# Designing a minibinder against a carrier domain

A serine at the start of a helix, flanked by an aspartate and a leucine, marks the site on this target, a carrier domain-containing protein from Pseudomonadota. Every structure and effect described here is computed, and none rests on a binding measurement.

Target sequence: MQDQLNEMLTEAIKSQDPYLEQPVDLSLGRDAKLYAEAGQLDSLSLVTIIADLEEKIFKSLGVRLQLANERDLAVENSPFNTFGQMIDYIEARVREALQKTAEIA

Starting binder, 82 residues: QLKLLRDFLAHFKGPEVSERARNHLREQPDKILNIVESWVEDIEEEAEKEGSEELEELLKEAEKLLKKVEKTVKEIKKEENS

Folding the sequences together gives this model.
């Protein structure tokens, strides 16, 4: 699962590179900074990446997620600071949604 | 506190929406609208539970953002059709 999410997030981030002052530096792997003070993403790019991810996750895994909810916006240390944090957040949200679907069925 | 919401809102404050913000809305208008709508809904639920003055002000800001985004999407669609 994380390998698929890694690929999807990488594709979504790279799609934003033409619109950034500098491409996002993914060379640090999980520690690559995204939406942080030293990162290259702004709020517009982050929201667009999230929207793209929600679509990619639905097409690939069959799960509809809301990744940019108010609760995550209110937290000072949001899961969008680094690549690894965002991957871990997305995986947790996918597993939660799959568990709820199994309980209903 | 709400860094992402305030940062996003800043692109829509002032007399004109930034060209970057207009480009994002041109590419994915429905997806971005849905995210902003979900922010308003989430804040409304939290304000009903707590009813704090801070949450009421946040709700007003989010509702203004939604209206501005909706207006901008309409303007973009009108430009494409003219």
């Amino acid at each position: 699962m994380q390998d698929q999410l890694n690929e999807m997030l990488t594709e979504a981030i790279k799609s934003q590179d033409p619109y950034l002052e500098q491409p996002v530096d993914l060379s640090l792997g999980r520690d690559a900074k995204l939406y942080a003070e030293a990162g290259q993403l702004d709020s517009l790019s982050l929201v667009t990446i999230i929207a793209d991810l929600e679509e990619k996750i639905f097409k690939s895994l069959g799960v509809r997620l809301q990744l940019a909810n108010e609760r995550d916006l209110a937290v000072e240390n949001s899961p969008f600071n680094t690549f690894g944090q965002m991957i871990d957040y997305i995986e947790a949200r996918v597993r939660e949604a799959l568990q709820k679907t199994a309980e209903i069925a | 506190q709400l860094k992402l919401l305030r940062d996003f809102l800043a692109h829509f404050k002032g007399p004109e929406v930034s060209e970057r913000a207009r480009n994002h809305l041109r590419e994915q208008p429905d997806k971005i609208l849905n995210i902003v709508e979900s922010w308003v809904e989430d804040i409304e639920e939290e304000a009903e539970k707590e009813g704090s003055e801070e949450l009421e002000e946040l709700l007003k800001e989010a509702e203004k953002l939604l209206k501005k985004v909706e207006k901008t999407v309409k303007e973009i669609k009108k430009e494409e059709n003219s």

Each variant is made from the template, the best design so far, and replaces it only by doing better.

1. Binder Asp42, in helix 3, rests against target Glu70. Would you expect Asp42Glu to destabilise the complex? No, predicted stability stays about the same. The longer side chain adds target Asn69 and a hydrogen bond to the Glu70 backbone, apparently too little to matter alone.

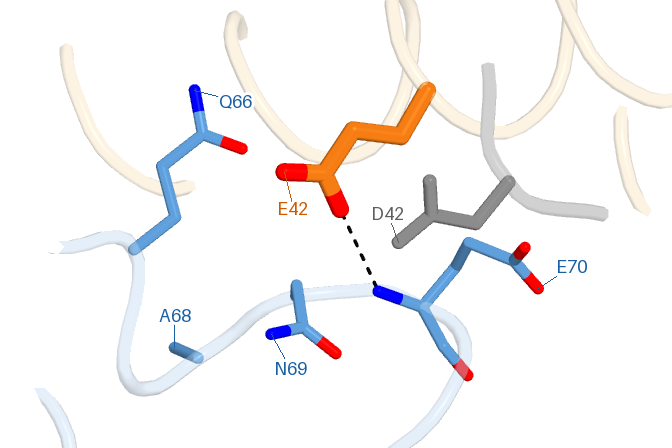
Asp42Glu near target Asn69 and Glu70, with the old side chain gray, the new one orange and target residues blue. In every panel, a dashed line is a polar contact in that particular model; the text counts only contacts that most of the models share.

2. Binder Leu4, in helix 1, nestles among target Tyr35, Ser43, Leu46, Val47 and Leu73. Is Leu4Tyr tolerated without loss of affinity? No, predicted affinity falls. The variant cannot be placed reliably; tyrosine is probably too bulky or polar for this mostly hydrophobic pocket.

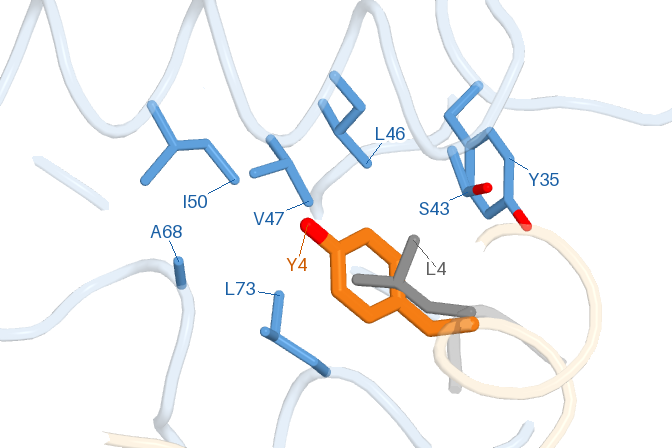
Leu4Tyr among target Tyr35, Leu46, Val47 and Leu73.

3. Near binder Leu4, Asp7 hydrogen-bonds to target Tyr35 and Ser43, while binder Phe8 covers target Ser43, Leu44 and Val47. Would Leu4Tyr/Asp7Gln/Phe8Val strengthen the grip? No, the modelled grip weakens. No dependable structure emerges, and since Leu4Tyr is harmful alone, the other edits cannot be judged.

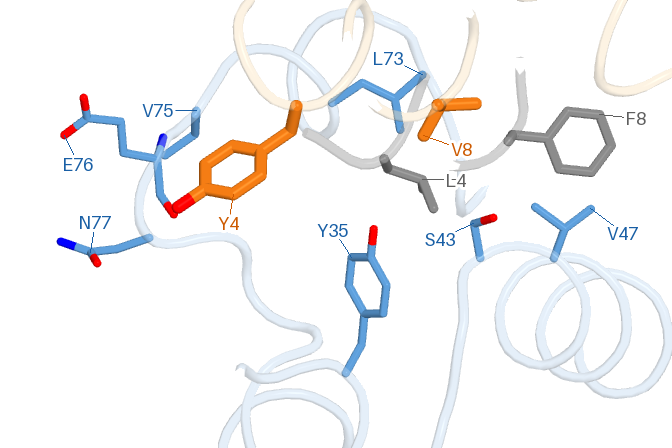
Leu4Tyr/Phe8Val laid onto the template's pose, with target Tyr35, Ser43 and Val47.

4. Binder Gln28, in a loop, touches target Thr48. Should Gln28Asp destabilise the complex? No, computed stability holds. Aspartate finds no lasting partner, but binder His11 gains a hydrogen bond to target Ser43, which may compensate.

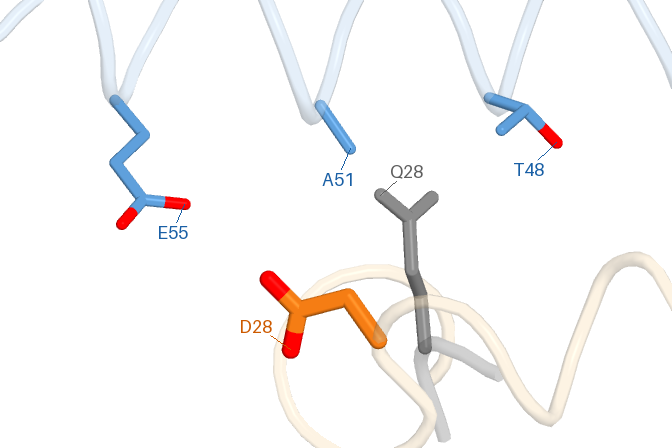
Gln28Asp near target Thr48, Ala51 and Glu55.

5. Leu2, in the binder's opening loop, lies against target Leu73 and Ala74. Is Leu2Ala tolerated? Yes, predicted affinity is about unchanged. Those contacts vanish while binder Lys3 gains a hydrogen bond to target Tyr35, so the leucine's packing seems dispensable.

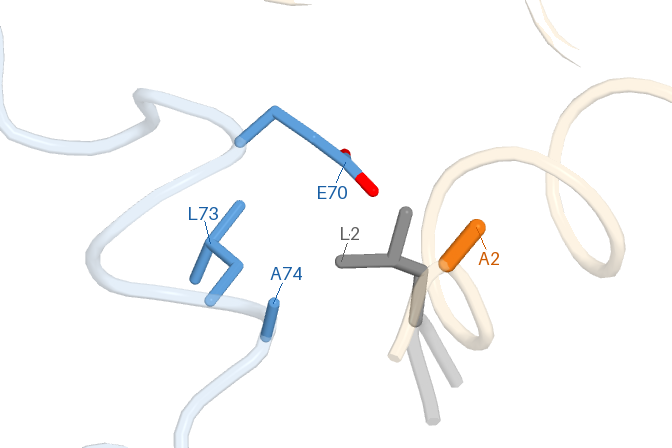
Leu2Ala beside target Leu73 and Ala74.

6. Binder Ala21, in helix 2, meets target Leu44. Would Ala21Met tighten the grip? No, binding is predicted to weaken. The variant's placement is uncertain, but methionine plausibly crowds a space that suits a methyl group.

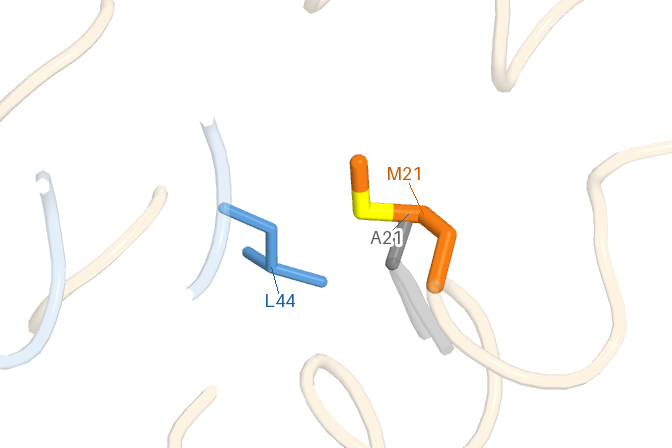
Ala21Met beside target Leu44.

7. Binder Lys3, in helix 1, only grazes target Tyr35 and Leu73. Would you expect Lys3Phe to destabilise the complex? No, modelled stability stays level. The ring reaches target Ala74 and Val75, perhaps too peripheral a patch to reward packing.

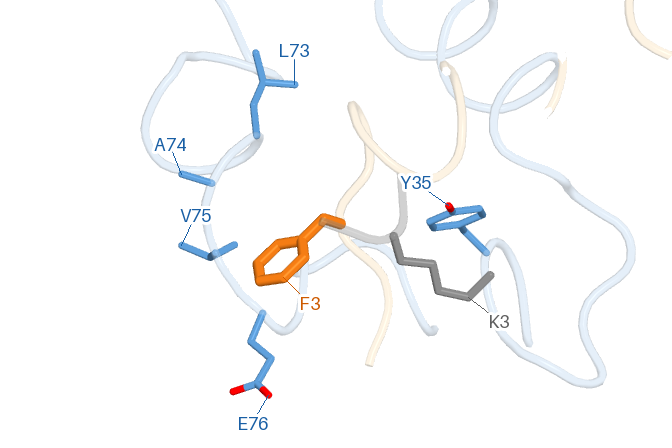
Lys3Phe near target Tyr35, Leu73, Ala74 and Val75.

8. Binder Arg20, in helix 2, forms a salt bridge with target Asp42 and contacts Leu44 and Ser45. Binder Leu2 and Asp7 engage target Leu73 and Tyr35, respectively. Is Leu2Ile/Asp7Thr/Arg20His tolerated? No, computed affinity drops. Lost polar contacts may be responsible, but there is no trustworthy structure, and no single edit can be blamed.

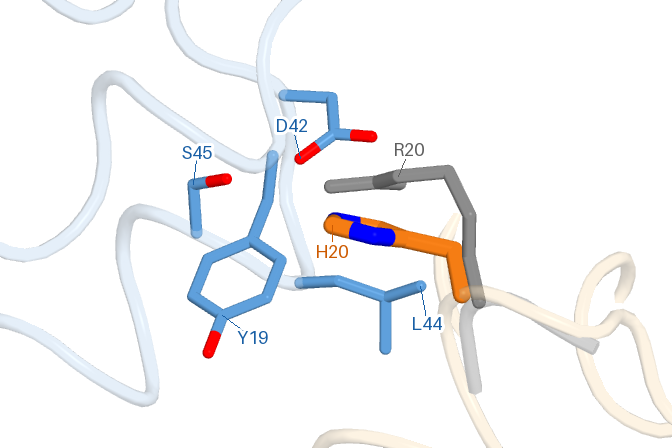
Arg20His laid onto the template's pose, with target Asp42, Leu44 and Ser45.

9. Binder Ile32, in helix 3, brushes target Val47 and Thr48. Would Ile32Thr strengthen the grip? No, predicted binding stays roughly where it was. Threonine makes no consistent contact, and polar links gained elsewhere may be offset by binder Ala21 leaving target Leu44.

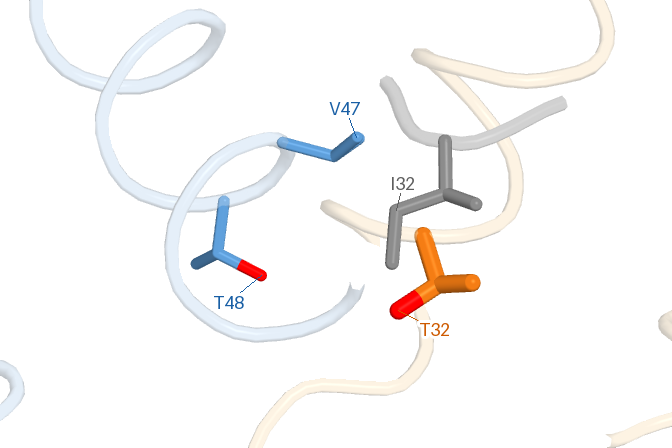
Ile32Thr near target Val47 and Thr48.

10. Binder Glu27, in helix 2, has no regular partner on the target. Would Glu27Gln destabilise the complex? No, the complex is predicted to be stabilised, and this variant becomes the template. Glutamine hydrogen-bonds to target Gln16 and lies against Tyr19 and Thr48, while binder Phe12 reaches target Leu44. A neutral amide can donate hydrogen bonds and is probably easier to bury here than a carboxylate.

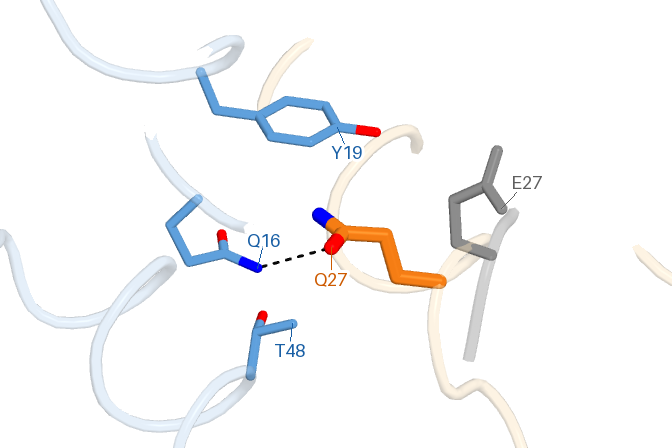
Glu27Gln with target Gln16, Tyr19 and Thr48.

11. Binder Ile43, in helix 3, makes no sustained target contact in this template. Is Ile43Tyr tolerated? Yes, expected affinity is much the same. Tyrosine finds no partner either, which presumably explains the indifference.

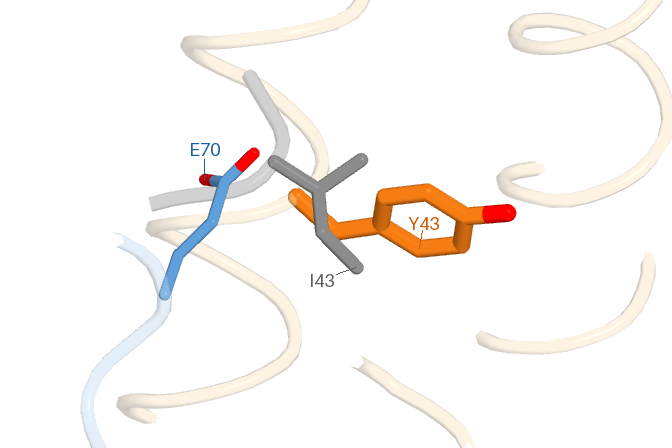
Ile43Tyr with target Glu70.

12. Binder Leu2 now touches just target Leu73. Would Leu2Glu improve the grip? No, modelled binding hardly moves. Glutamate merely skims target Glu70, again suggesting that the leucine contributes little.

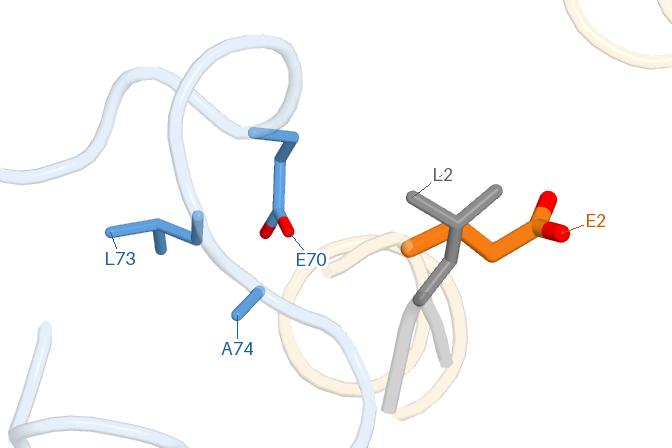
Leu2Glu near target Glu70, Leu73 and Ala74.

13. With binder Leu2 still against target Leu73, would you expect Leu2Phe to destabilise the complex? No, computed stability rises, and the edit joins the template. The ring settles on target Glu70, and binder Asp7 adds packing against target Tyr35, though two hydrogen bonds disappear elsewhere. Since alanine and glutamate change little, the broad aromatic surface may supply the gain.

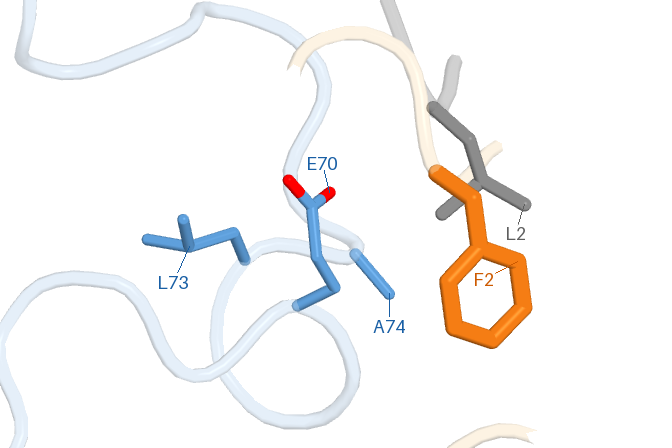
Leu2Phe near target Glu70, Leu73 and Ala74.

14. Binder Asp7 and Gln27 hydrogen-bond to target Tyr35 and Gln16, respectively, and binder Phe8 covers target Ser43, Leu44 and Val47. Is Asp7Pro/Phe8Met/Gln27Tyr tolerated? No, predicted affinity falls steeply. Both hydrogen bonds go, and binder Leu4 leaves target Val47, although methionine keeps most of the ring's contacts. Proline may also distort helix 1, but the three effects cannot be separated.

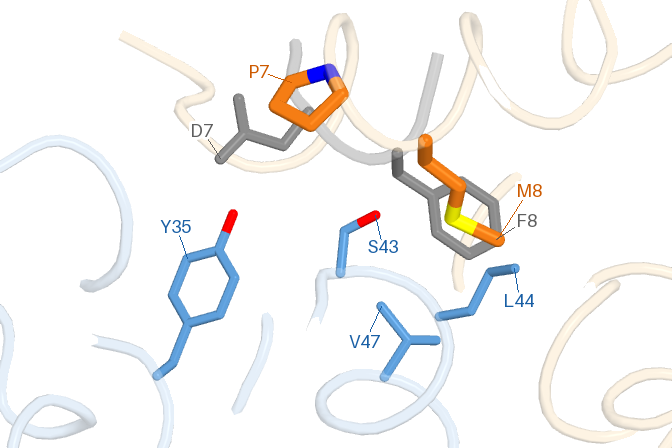
Asp7Pro/Phe8Met with target Tyr35, Ser43, Leu44 and Val47.

15. Binder Arg20 pairs with target Asp42 and leans on Leu44. Would Arg20Val strengthen the grip? No, computed binding stays about level. The salt bridge is gone and valine scarcely reaches target Leu44. The bridge may be worth little, or new contacts, including binder Ser38 with target Gln66, may replace it.

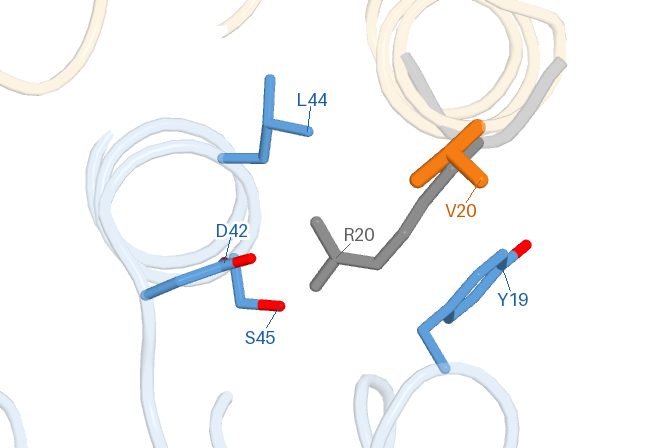
Arg20Val near target Asp42 and Leu44.

16. Binder Leu5, in helix 1, bonds through its backbone to target Glu70. In helix 3, binder Lys31 touches target Ala51 and Glu55 near the like-charged Arg64, and binder Asp42 forms a salt bridge with target Arg71. Would Leu5Phe/Lys31Gly/Asp42Glu destabilise the complex? No, predicted stability improves, and all three edits enter the template. Phenylalanine keeps the backbone bond, glycine removes the charge, and glutamate hydrogen-bonds to the target backbone at Glu70 and Arg71. Reduced repulsion and new bonds may cooperate, but no edit earns individual credit; Asp42Glu alone is neutral in the starting design.

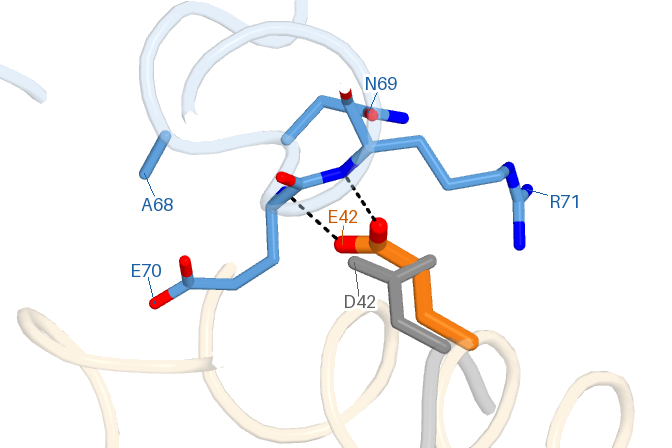
Asp42Glu with target Asn69, Glu70 and Arg71.

17. Binder Gln27 and Ser38 (helix 3) hydrogen-bond to target Gln16 and Gln66, respectively, and binder Gln28 lies against target Thr48, Ala51 and Asp52. Is Gln27Met/Gln28Lys/Ser38Asn tolerated? No, modelled affinity declines. Lysine forms salt bridges with target Asp52 and Glu55, but both hydrogen bonds vanish, as do those from binder His24 to target Gln16 and Ser45. The losses seem to outweigh the new charge pairs.

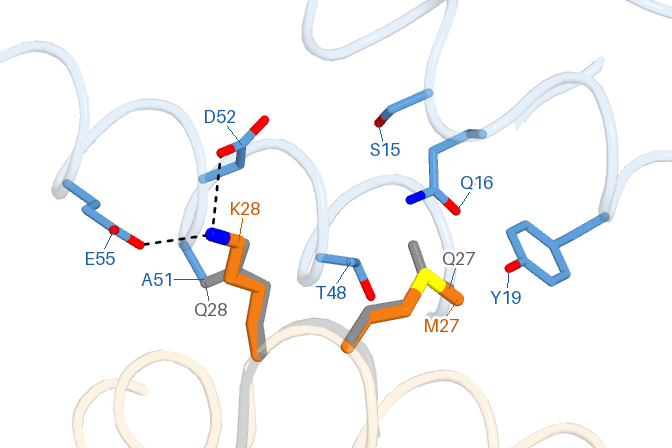
Gln27Met/Gln28Lys with target Gln16, Tyr19, Asp52 and Glu55.

The best design is variant 16, which carries Leu2Phe/Leu5Phe/Glu27Gln/Lys31Gly/Asp42Glu. Its interface is modelled with confidence, and it is predicted to bind far better than the start.

Final sequence: QFKLFRDFLAHFKGPEVSERARNHLRQQPDGILNIVESWVEEIEEEAEKEGSEELEELLKEAEKLLKKVEKTVKEIKKEENS

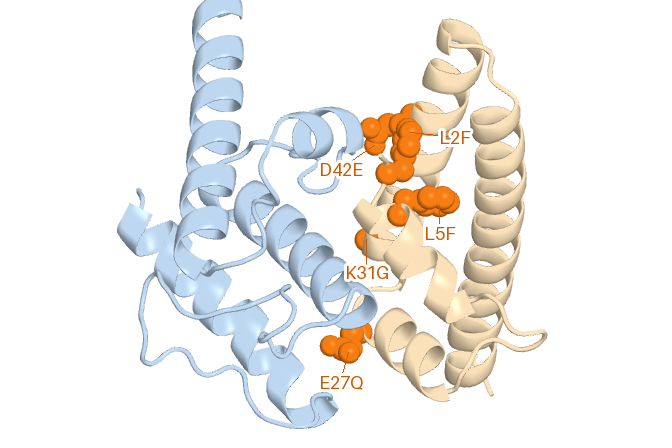
The whole final complex, with the target pale blue, the binder pale orange and side chains that differ from the start as orange spheres.

The predictions favor a binder that covers target Leu44, Leu46 and Val47 with well-fitted hydrophobic side chains: leucine at position 4, a small residue at 21, and the Phe8, Ile35 and Trp39 group, whose individual importance is inferred from contacts. Around this core they favor neutral glutamine at binder position 27, facing target Gln16, and phenylalanine at binder position 2. Binder Phe5, Gly31 and Glu42 are supported as a set, and the hydrogen bond from binder Asp7 to target Tyr35 looks worth keeping. Binder positions 3, 20, 28, 32 and 43 each accept the single edit tried.

The predictions argue against tyrosine at binder position 4 and methionine at 21. Less certainly, because the edits come in groups, they also disfavor proline in helix 1 and giving up the hydrogen bonds to target Gln16, even in exchange for salt bridges.